Scientist: The target is a Streptococcus cell wall surface anchor family protein: MRHFRPTLVSVNYSNGNYRFDNLAKYNADGSEISYTVEEFDVPFGYEVSYDQSHLNITNTYKPSVISVEGIKIWNYGDDQDGKRPTSITVNLLADGQKVAEKTVTAADNWKYRFTNLKEFKDELGADGQPVAINYTVTENSVVDYTAEVKGYDIVNTYTPKTVEISGLKTWHDGDN

The starting nanobody, numbered sequentially like the target, is: EVQLVESGGGLVQAGGSLRLSCVASGITIGDNLVAWYRQPPGNERDWVATINGDDTDYADSVKGRFTVSRDNAKNTLYLQMNSLEPEDTATYYCWDYWYDIWGQGTLVTVSS

Computed backbone of the complex, before any changes:
């Protein structure tokens, strides 16, 4: 059996046809050669498949996907005064651009998840390697709390309010 | 040519409704993360809504009033806008995150 591996390279590959001419029909023993086709250089982010004849090639855009998930952590004793809000808003940013948000509550056990996120940019880096999309999360501000994001976990620490007071102290004593 | 084309914008009175369409050509939007943004006059472009697979998310300012959906048979993203307010006045853009392409926008003006 002979196996042919042509390289199909076209920037303007509009019709998708390929051809191999002058292929030998028979092996040296007189049996017919069974040919198969394989695509070299499948574009990044595509998955190649073949029909039953193994002669028709389909490239399907199927980029790698990931999830971003995390938990909300509240740093305030035992929640003695009930000041924790009922919900928070978690924003998802892709390379600094907001692309989604989720409302996260106690009913969610303060957990959140964004799914079906593209892992890599379509264009390879200068070194020919995939370039990861940088996902980050932020939280809309919560009154009386200071937020810290650790990876995808969000930690709010209670920040007590302060006041200033002032007054005048006067001495009433004898002459002098 | 790969492009997204928004339509359905126009002038509407406060309390009214409008449905925006975003038709993709040259790509298939499928289960991609696609989103609506808006740019009010003289302001930055703000995120409005995202559909990602079956999951939808909305900015707080539009929750309960706007609904994003898609029709993969028509390769089209929709934004149904109800109970419109003057603050919703903006040019609305659709964006396919997976292909990183933007439409050219459709203007929505909400009069009081």
């Amino acid at each position: 059996m002979r196996h042919f591996r042509p390289t199909l390279v076209s920037v303007n590959y509009s019709n998708g046809n390929y051809r191999f001419d002058n292929l030998a029909k028979y092996n040296a023993d007189g049996s017919e050669i069974s040919y198969t086709v394989e695509e070299f250089d499948v574009p990044f982010g595509y998955e190649v498949s073949y029909d039953q004849s193994h002669l028709n090639i389909t490239n399907t855009y199927k980029p790698s996907v990931i999830s971003v998930e995390g938990i909300k952590i509240w740093n305030y004793g035992d929640d003695q005064d009930g000041k924790r809000p009922t919900s928070i808003t978690v924003n998802l940013l892709a390379d600094g651009q907001k692309v989604a948000e989720k409302t996260v509550t106690a009913a969610d056990n303060w957990k959140y998840r964004f799914t079906n996120l593209k892992e890599f940019k379509d264009e390879l880096g200068a070194d020919g390697q995939p370039v990861a999309i940088n996902y980050t999360v932020t939280e809309n501000s919560v009154v009386d709390y200071t937020a810290e994001v650790k990876g995808y976990d969000i930690v709010n620490t209670y920040t007590p309010k302060t006041v200033e007071i002032s007054g005048l102290k006067t001495w009433h004593d004898g002459d002098n | 040519e790969v492009q997204l084309v928004e339509s359905g914008g126009g002038l509407v009175q406060a309390g009214g409704s409008l449905r925006l369409s975003c038709v993709a050509s040259g790509i298939t939007i499928g289960d991609n993360l696609v989103a609506w943004y808006r740019q009010p006059p003289g302001n930055e472009r703000d995120w409005v809504a995202t559909i990602n697979g079956d999951d939808t998310d909305y900015a707080d300012s539009v929750k309960g009033r706007f609904t994003v959906s898609r029709d993969n048979a028509k390769n089209t993203l929709y934004l149904q806008m109800n109970s419109l307010e003057p603050e919703d006045t903006a040019t609305y853009y659709c964006w396919d995150y997976w292909y990183d392409i933007w439409g050219q926008g459709t203007l929505v003006t909400v009069s009081s």

Colleague: All structures and binding effects here are predicted from modelled interfaces, not measured.

Scientist: Is the binder's Tyr97→Arg mutant predicted to strengthen or weaken binding?

Colleague: To weaken it greatly. Tyr97, in CDR3, packs against the target's Ala94 and Tyr135 and hydrogen-bonds to the latter. With arginine there is no reliable pose, perhaps because a flexible, charged chain replaces the ring poorly.

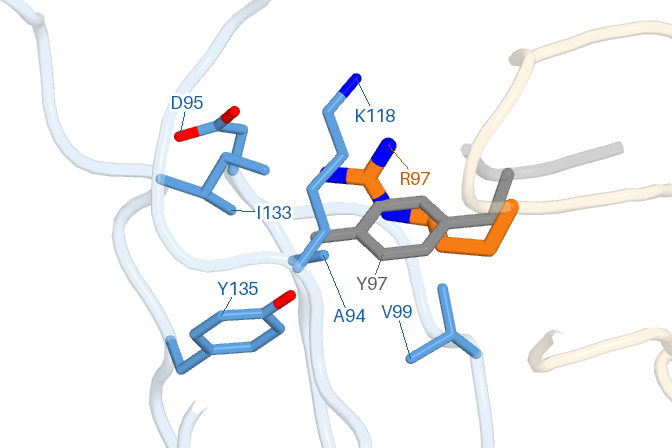
Tyr97→Arg near target Ala94 and Tyr135, with the old side chain gray, the new orange and target residues blue. Only one of the repeated predictions is pictured each time, with dashes for its possible hydrogen bonds; the text goes by what most predictions agree on, which may be fewer bonds.

Scientist: Is Asn52→Leu, in CDR2, likely to hurt the interaction?

Colleague: Yes, likely a lot. Asn52 hydrogen-bonds to the target's Asn116 and Thr115 backbone. Leucine's side chain can do neither, which may explain the uncertain docking.

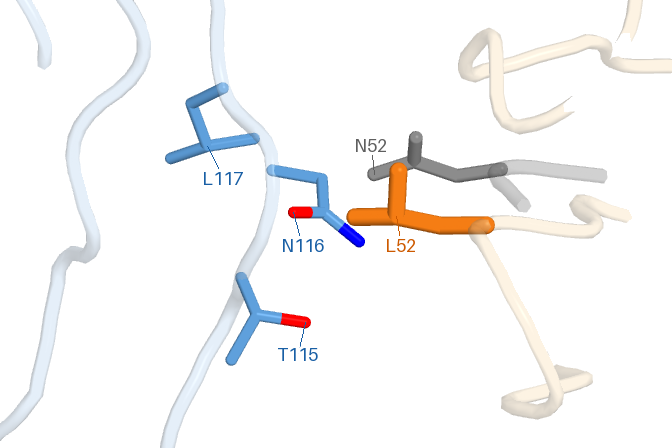
Asn52→Leu beside target Thr115 and Asn116.

Scientist: Do Asp31→Ile and Ala59→Pro make a weaker binder?

Colleague: Yes, far weaker in prediction, with no dependable placement. Asp31 in CDR1 makes a backbone hydrogen bond to target Asn116, while Ala59 in CDR2 grazes target Glu101. Either edit could disturb its loop.

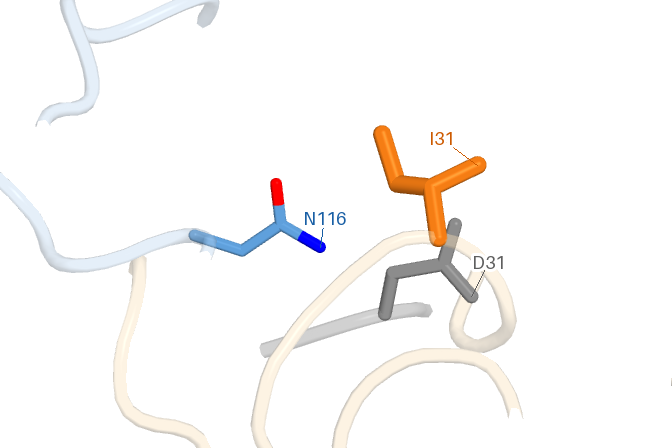
Asp31→Ile beside target Asn116.

Scientist: Do Tyr58→Leu and Tyr97→Trp bring stronger binding than the incumbent's?

Colleague: No, predicted binding falls sharply and the pose is unresolved. Tyr58 only brushes target Glu101, whereas Tyr97 packs and hydrogen-bonds, but this pair cannot apportion blame.

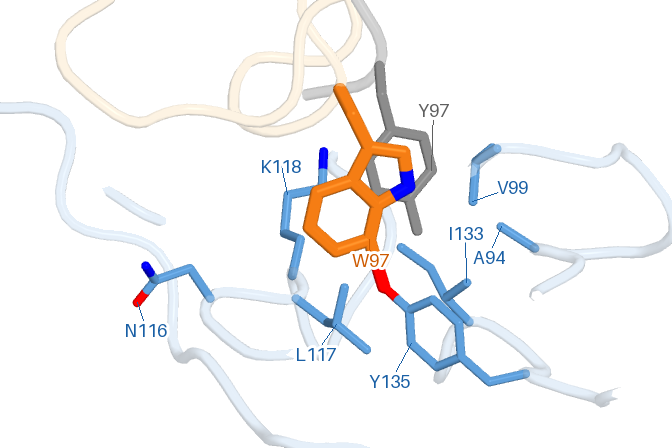
Tyr97→Trp near target Ala94, Ile133 and Tyr135.

Scientist: Which way, if any, would Trp98→Tyr move binding?

Colleague: Steeply downward, by prediction. Trp98 in CDR3 lies against the target's Pro63, Val65 and Asn116, with a backbone hydrogen bond to Lys118. The mutant finds no clear pose, so a smaller ring may cover this patch inadequately.

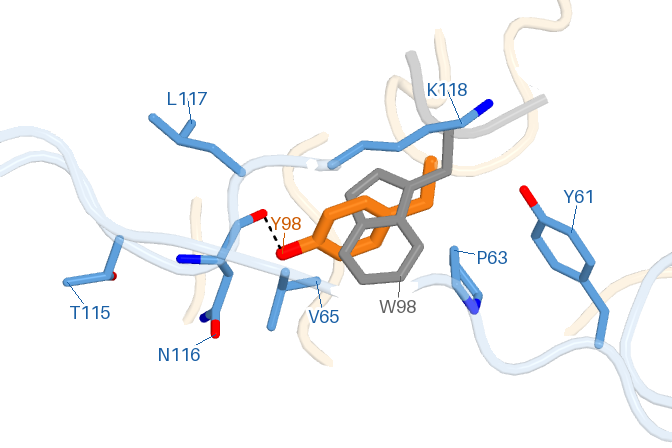
Trp98→Tyr among target Pro63, Val65, Asn116 and Lys118.

Scientist: Is Tyr97→Trp alone predicted to strengthen or weaken binding?

Colleague: To weaken it severely, again without a trustworthy pose, so this edit suffices without Tyr58→Leu. Tryptophan is aromatic, but bulkier and without the hydroxyl, suggesting that the site at target Ala94 and Tyr135 is selective about shape.

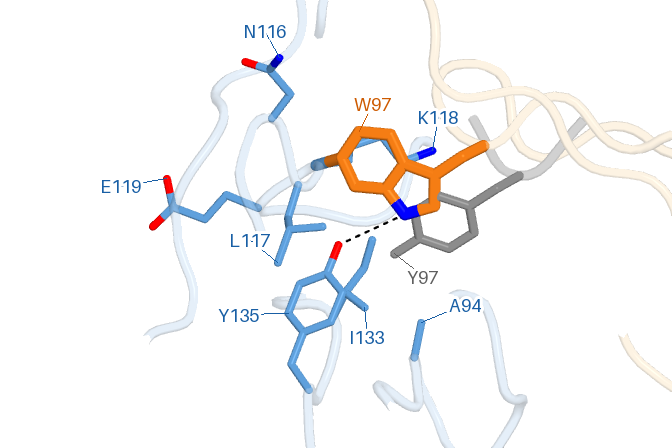
Tyr97→Trp near target Ala94 and Tyr135.

Scientist: Are Asp57→Leu and Ala59→Val likely to hurt?

Colleague: Yes, probably badly. Asp57 in CDR2 rests on target Glu101 and forms a salt bridge with target Lys102. Leucine removes that charge and valine adds bulk near Glu101, but with docking uncertain, neither can be singled out.

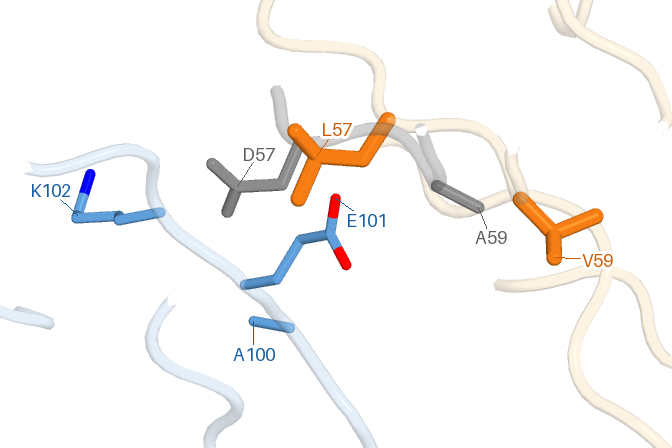
Asp57→Leu and Ala59→Val near target Glu101 and Lys102.

Scientist: Does Tyr99→Arg make a weaker binder?

Colleague: No, a stronger one in prediction. Tyr99 in CDR3 simply packs on target Tyr61. Arginine keeps that packing and adds a hydrogen bond to target Tyr46 and a salt bridge with target Asp122. Its long reach and positive tip seem to suit these neighbors. This mutant becomes the incumbent.

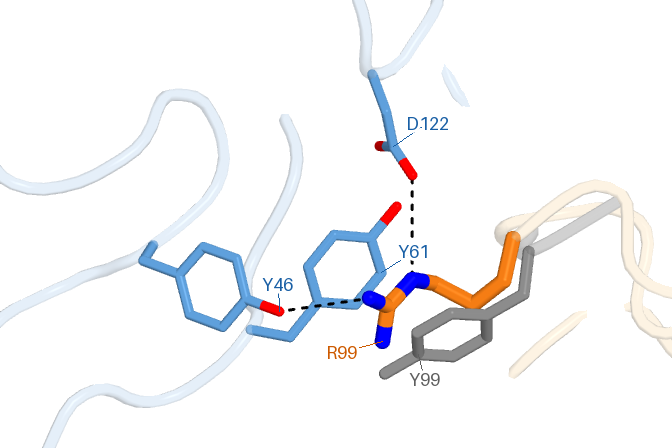
Tyr99→Arg among target Tyr46, Tyr61 and Asp122.

Scientist: Do Thr50→Ile and Gly53→Tyr, both in CDR2, outdo that incumbent?

Colleague: No, modelled binding is much weaker, with no settled pose. Thr50 hydrogen-bonds to the target's Val99 backbone, and Gly53 skims target Asn116. The missing hydroxyl or the added ring could be responsible.

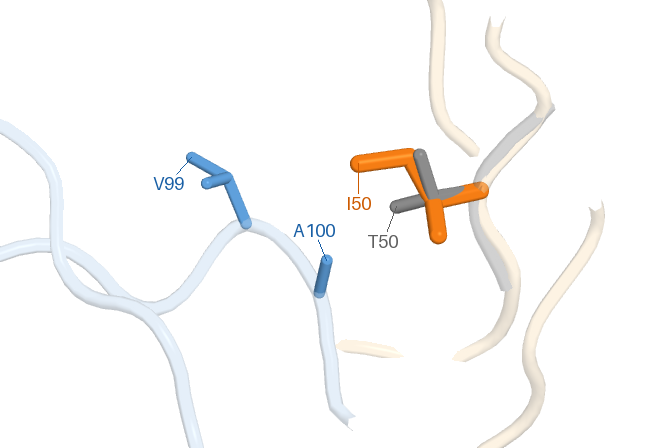
Thr50→Ile, overlaid on the earlier design's pose, beside target Val99 and Ala100.

Scientist: In what direction would Asp57→Gly with Tyr58→Phe move binding?

Colleague: Neither; predicted binding stays about level. Glycine gives up the packing on target Glu101, Phe58 grazes Glu101 as tyrosine does, and binder Tyr97 gains contact with target Val99. Aspartate therefore looks dispensable at 57. The incumbent stays.

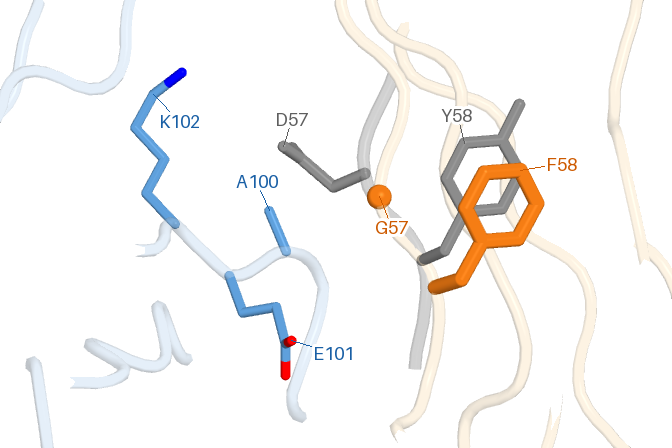
Asp57→Gly and Tyr58→Phe near target Ala100, Glu101 and Lys102.

Scientist: Are Gly53→Lys and Asp57→Tyr predicted to strengthen or weaken binding?

Colleague: To strengthen it. Lys53 packs on target Asn116, which glycine hardly reaches. Tyr57 trades contact with target Glu101 for packing across Ala100, Lys102 and Phe114, where a ring can cover nonpolar surface. Either edit may supply the gain, and both enter the incumbent.

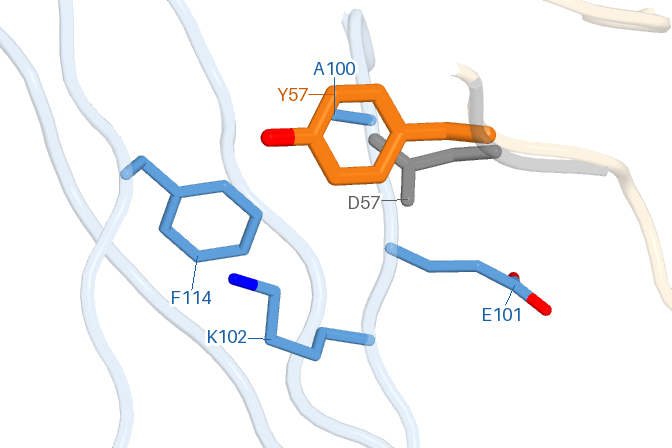
Asp57→Tyr against target Ala100, Lys102 and Phe114.

Scientist: Are Asn52→Ser and Arg99→Lys likely to hurt?

Colleague: Yes, heavily, it is predicted, leaving the pose in doubt. Serine may be too short for Asn52's bonds to target Thr115 and Asn116. Lysine keeps the charge but lacks arginine's flat, hydrogen-bonding tip for target Tyr46 and Tyr61. Their separate effects are unknown.

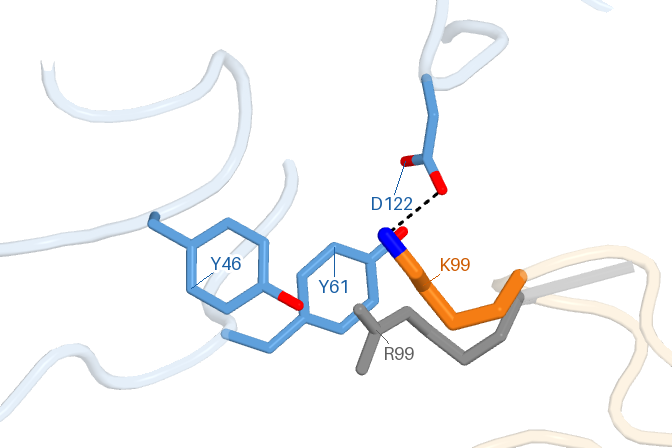
Arg99→Lys near target Tyr46, Tyr61 and Asp122.

Scientist: Does Thr50→Ser make a weaker binder?

Colleague: No, computed binding is essentially unchanged. Serine keeps the hydrogen bond to the target's Val99 backbone, suggesting that threonine's methyl adds little. The incumbent retains threonine.

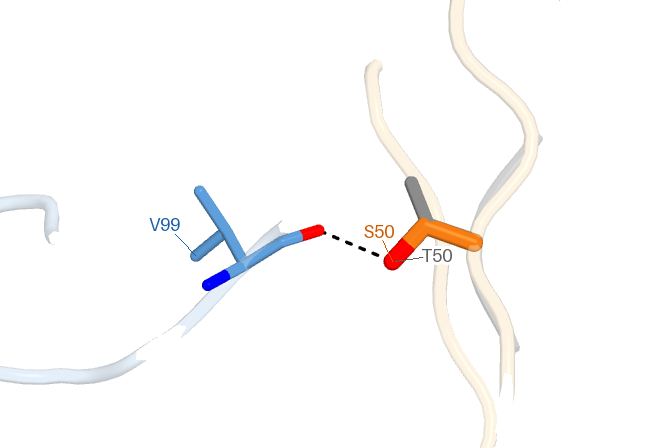
Thr50→Ser beside target Val99.

Scientist: Do Tyr57→Lys and Trp98→Phe bind more strongly than the incumbent?

Colleague: No, far more weakly by prediction, with no convincing pose. Lysine replaces the ring on target Ala100, Lys102 and Phe114, and could repel Lys102. Phenylalanine shrinks the ring spanning target Tyr61, Pro63, Val65, Asn116 and Lys118. That echoes Trp98→Tyr, although either edit could contribute.

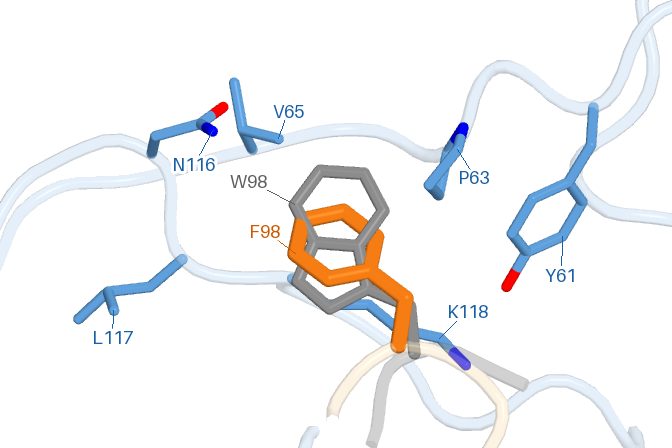
Trp98→Phe among target Tyr61, Pro63, Val65 and Lys118.

Scientist: Where would Asp31→Leu with Tyr97→Leu take binding?

Colleague: Far downward, the prediction says, and placement is unreliable. In the incumbent, Asp31 has its backbone bond to target Asn116, and Tyr97 packs on target Ala94 and Ile133. Leucine removes polarity from one and the ring from the other, and either might matter.

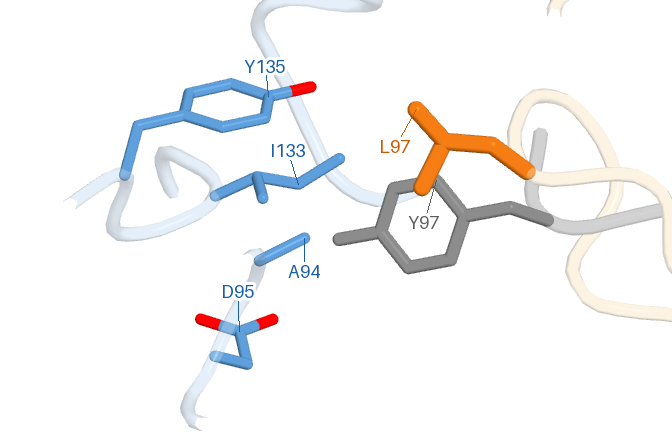
Tyr97→Leu near target Ala94 and Ile133.

Scientist: Is Asn32→Tyr, in CDR1, predicted to strengthen or weaken binding?

Colleague: To weaken it markedly. Asn32 has no lasting target contact. Tyrosine packs on target Tyr61 and hydrogen-bonds to its backbone, but binder Arg99 loses its bond to target Tyr46. The new ring may disturb arginine's site, though the contacts hardly explain so large a drop.

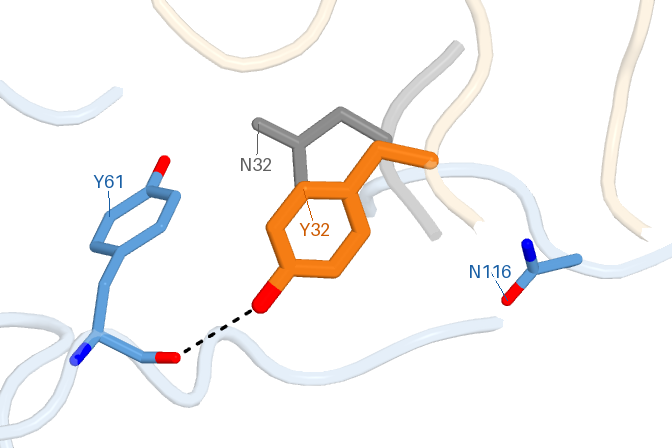
Asn32→Tyr near target Tyr61 and Asn116.

Scientist: Is Leu33→Ile likely to hurt?

Colleague: Yes, likely a great deal. Leu33 in CDR1 packs on target Val99, and the mutant has no assured pose. Isoleucine is equally large but branches nearer the backbone, so shape is a plausible cause.

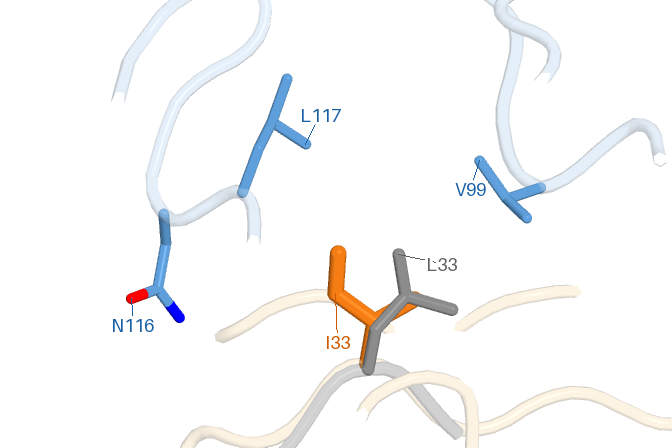
Leu33→Ile near target Val99.

Scientist: Do Asp31→Asn and Trp95→His make a weaker binder?

Colleague: No, a stronger one in prediction. Asn31 drops the charge and keeps the backbone bond to target Asn116. In CDR3, Trp95 packs on target Gln97 and Val99, whereas the smaller histidine hydrogen-bonds to Gln97, whose amide may prefer a polar partner. Binder Trp98 loses its packing on target Tyr61. Both edits are kept, and neither can take sole credit.

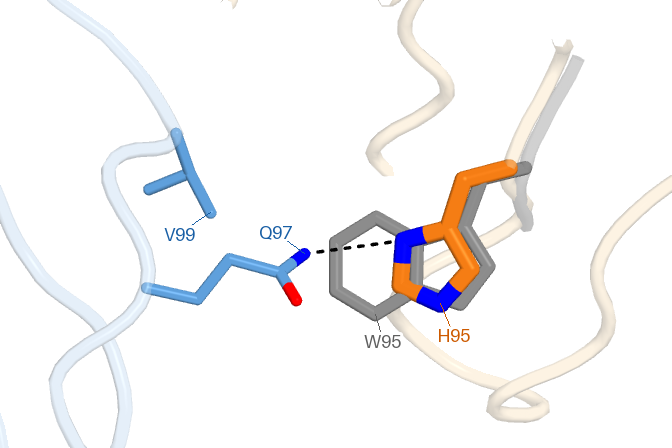
Trp95→His beside target Gln97 and Val99.

Scientist: Which design is best overall?

Colleague: That one, which combines Asp31→Asn, Gly53→Lys, Asp57→Tyr, Trp95→His and Tyr99→Arg. It has a confidently modelled interface and is predicted to bind far better than the start: EVQLVESGGGLVQAGGSLRLSCVASGITIGNNLVAWYRQPPGNERDWVATINKDDTYYADSVKGRFTVSRDNAKNTLYLQMNSLEPEDTATYYCHDYWRDIWGQGTLVTVSS

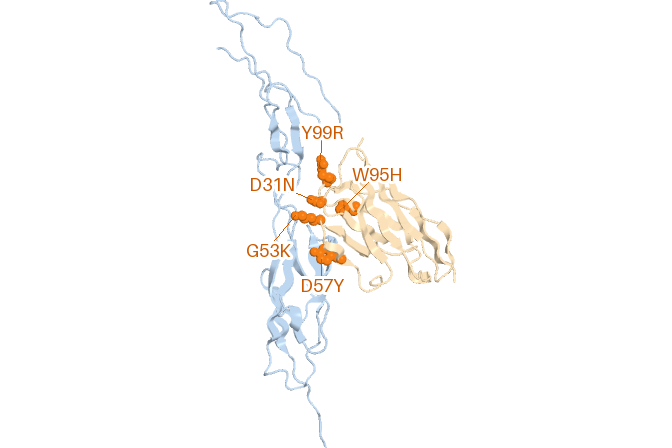
The final complex, with the target pale blue, the binder pale orange and side chains changed from the start as orange spheres.

Scientist: What does this target want from a binder?

Colleague: The predictions favor three particular side chains in CDR3: Tyr97 against target Ala94 and Ile133, Trp98 across target Pro63, Val65, Asn116 and Lys118, and Arg99 reaching target Tyr46, Tyr61 and Asp122.

Along the target strand from Gln97 to Lys102, they favor Leu33 for packing and threonine or serine at binder position 50 for a backbone hydrogen bond. Framework Tyr37 and Trp47 also bond to that strand's backbone, though neither is varied. At the target's Thr115 and Asn116, they favor Asn52's amide. Lys53 with Tyr57, and Asn31 with His95, are supported only as pairs.

They argue against replacing Tyr97, shrinking Trp98, making position 52 hydrophobic or adding a ring at 32. Even a swap as mild as Leu33→Ile can be costly in these models, and new contacts alone do not assure stronger predicted binding.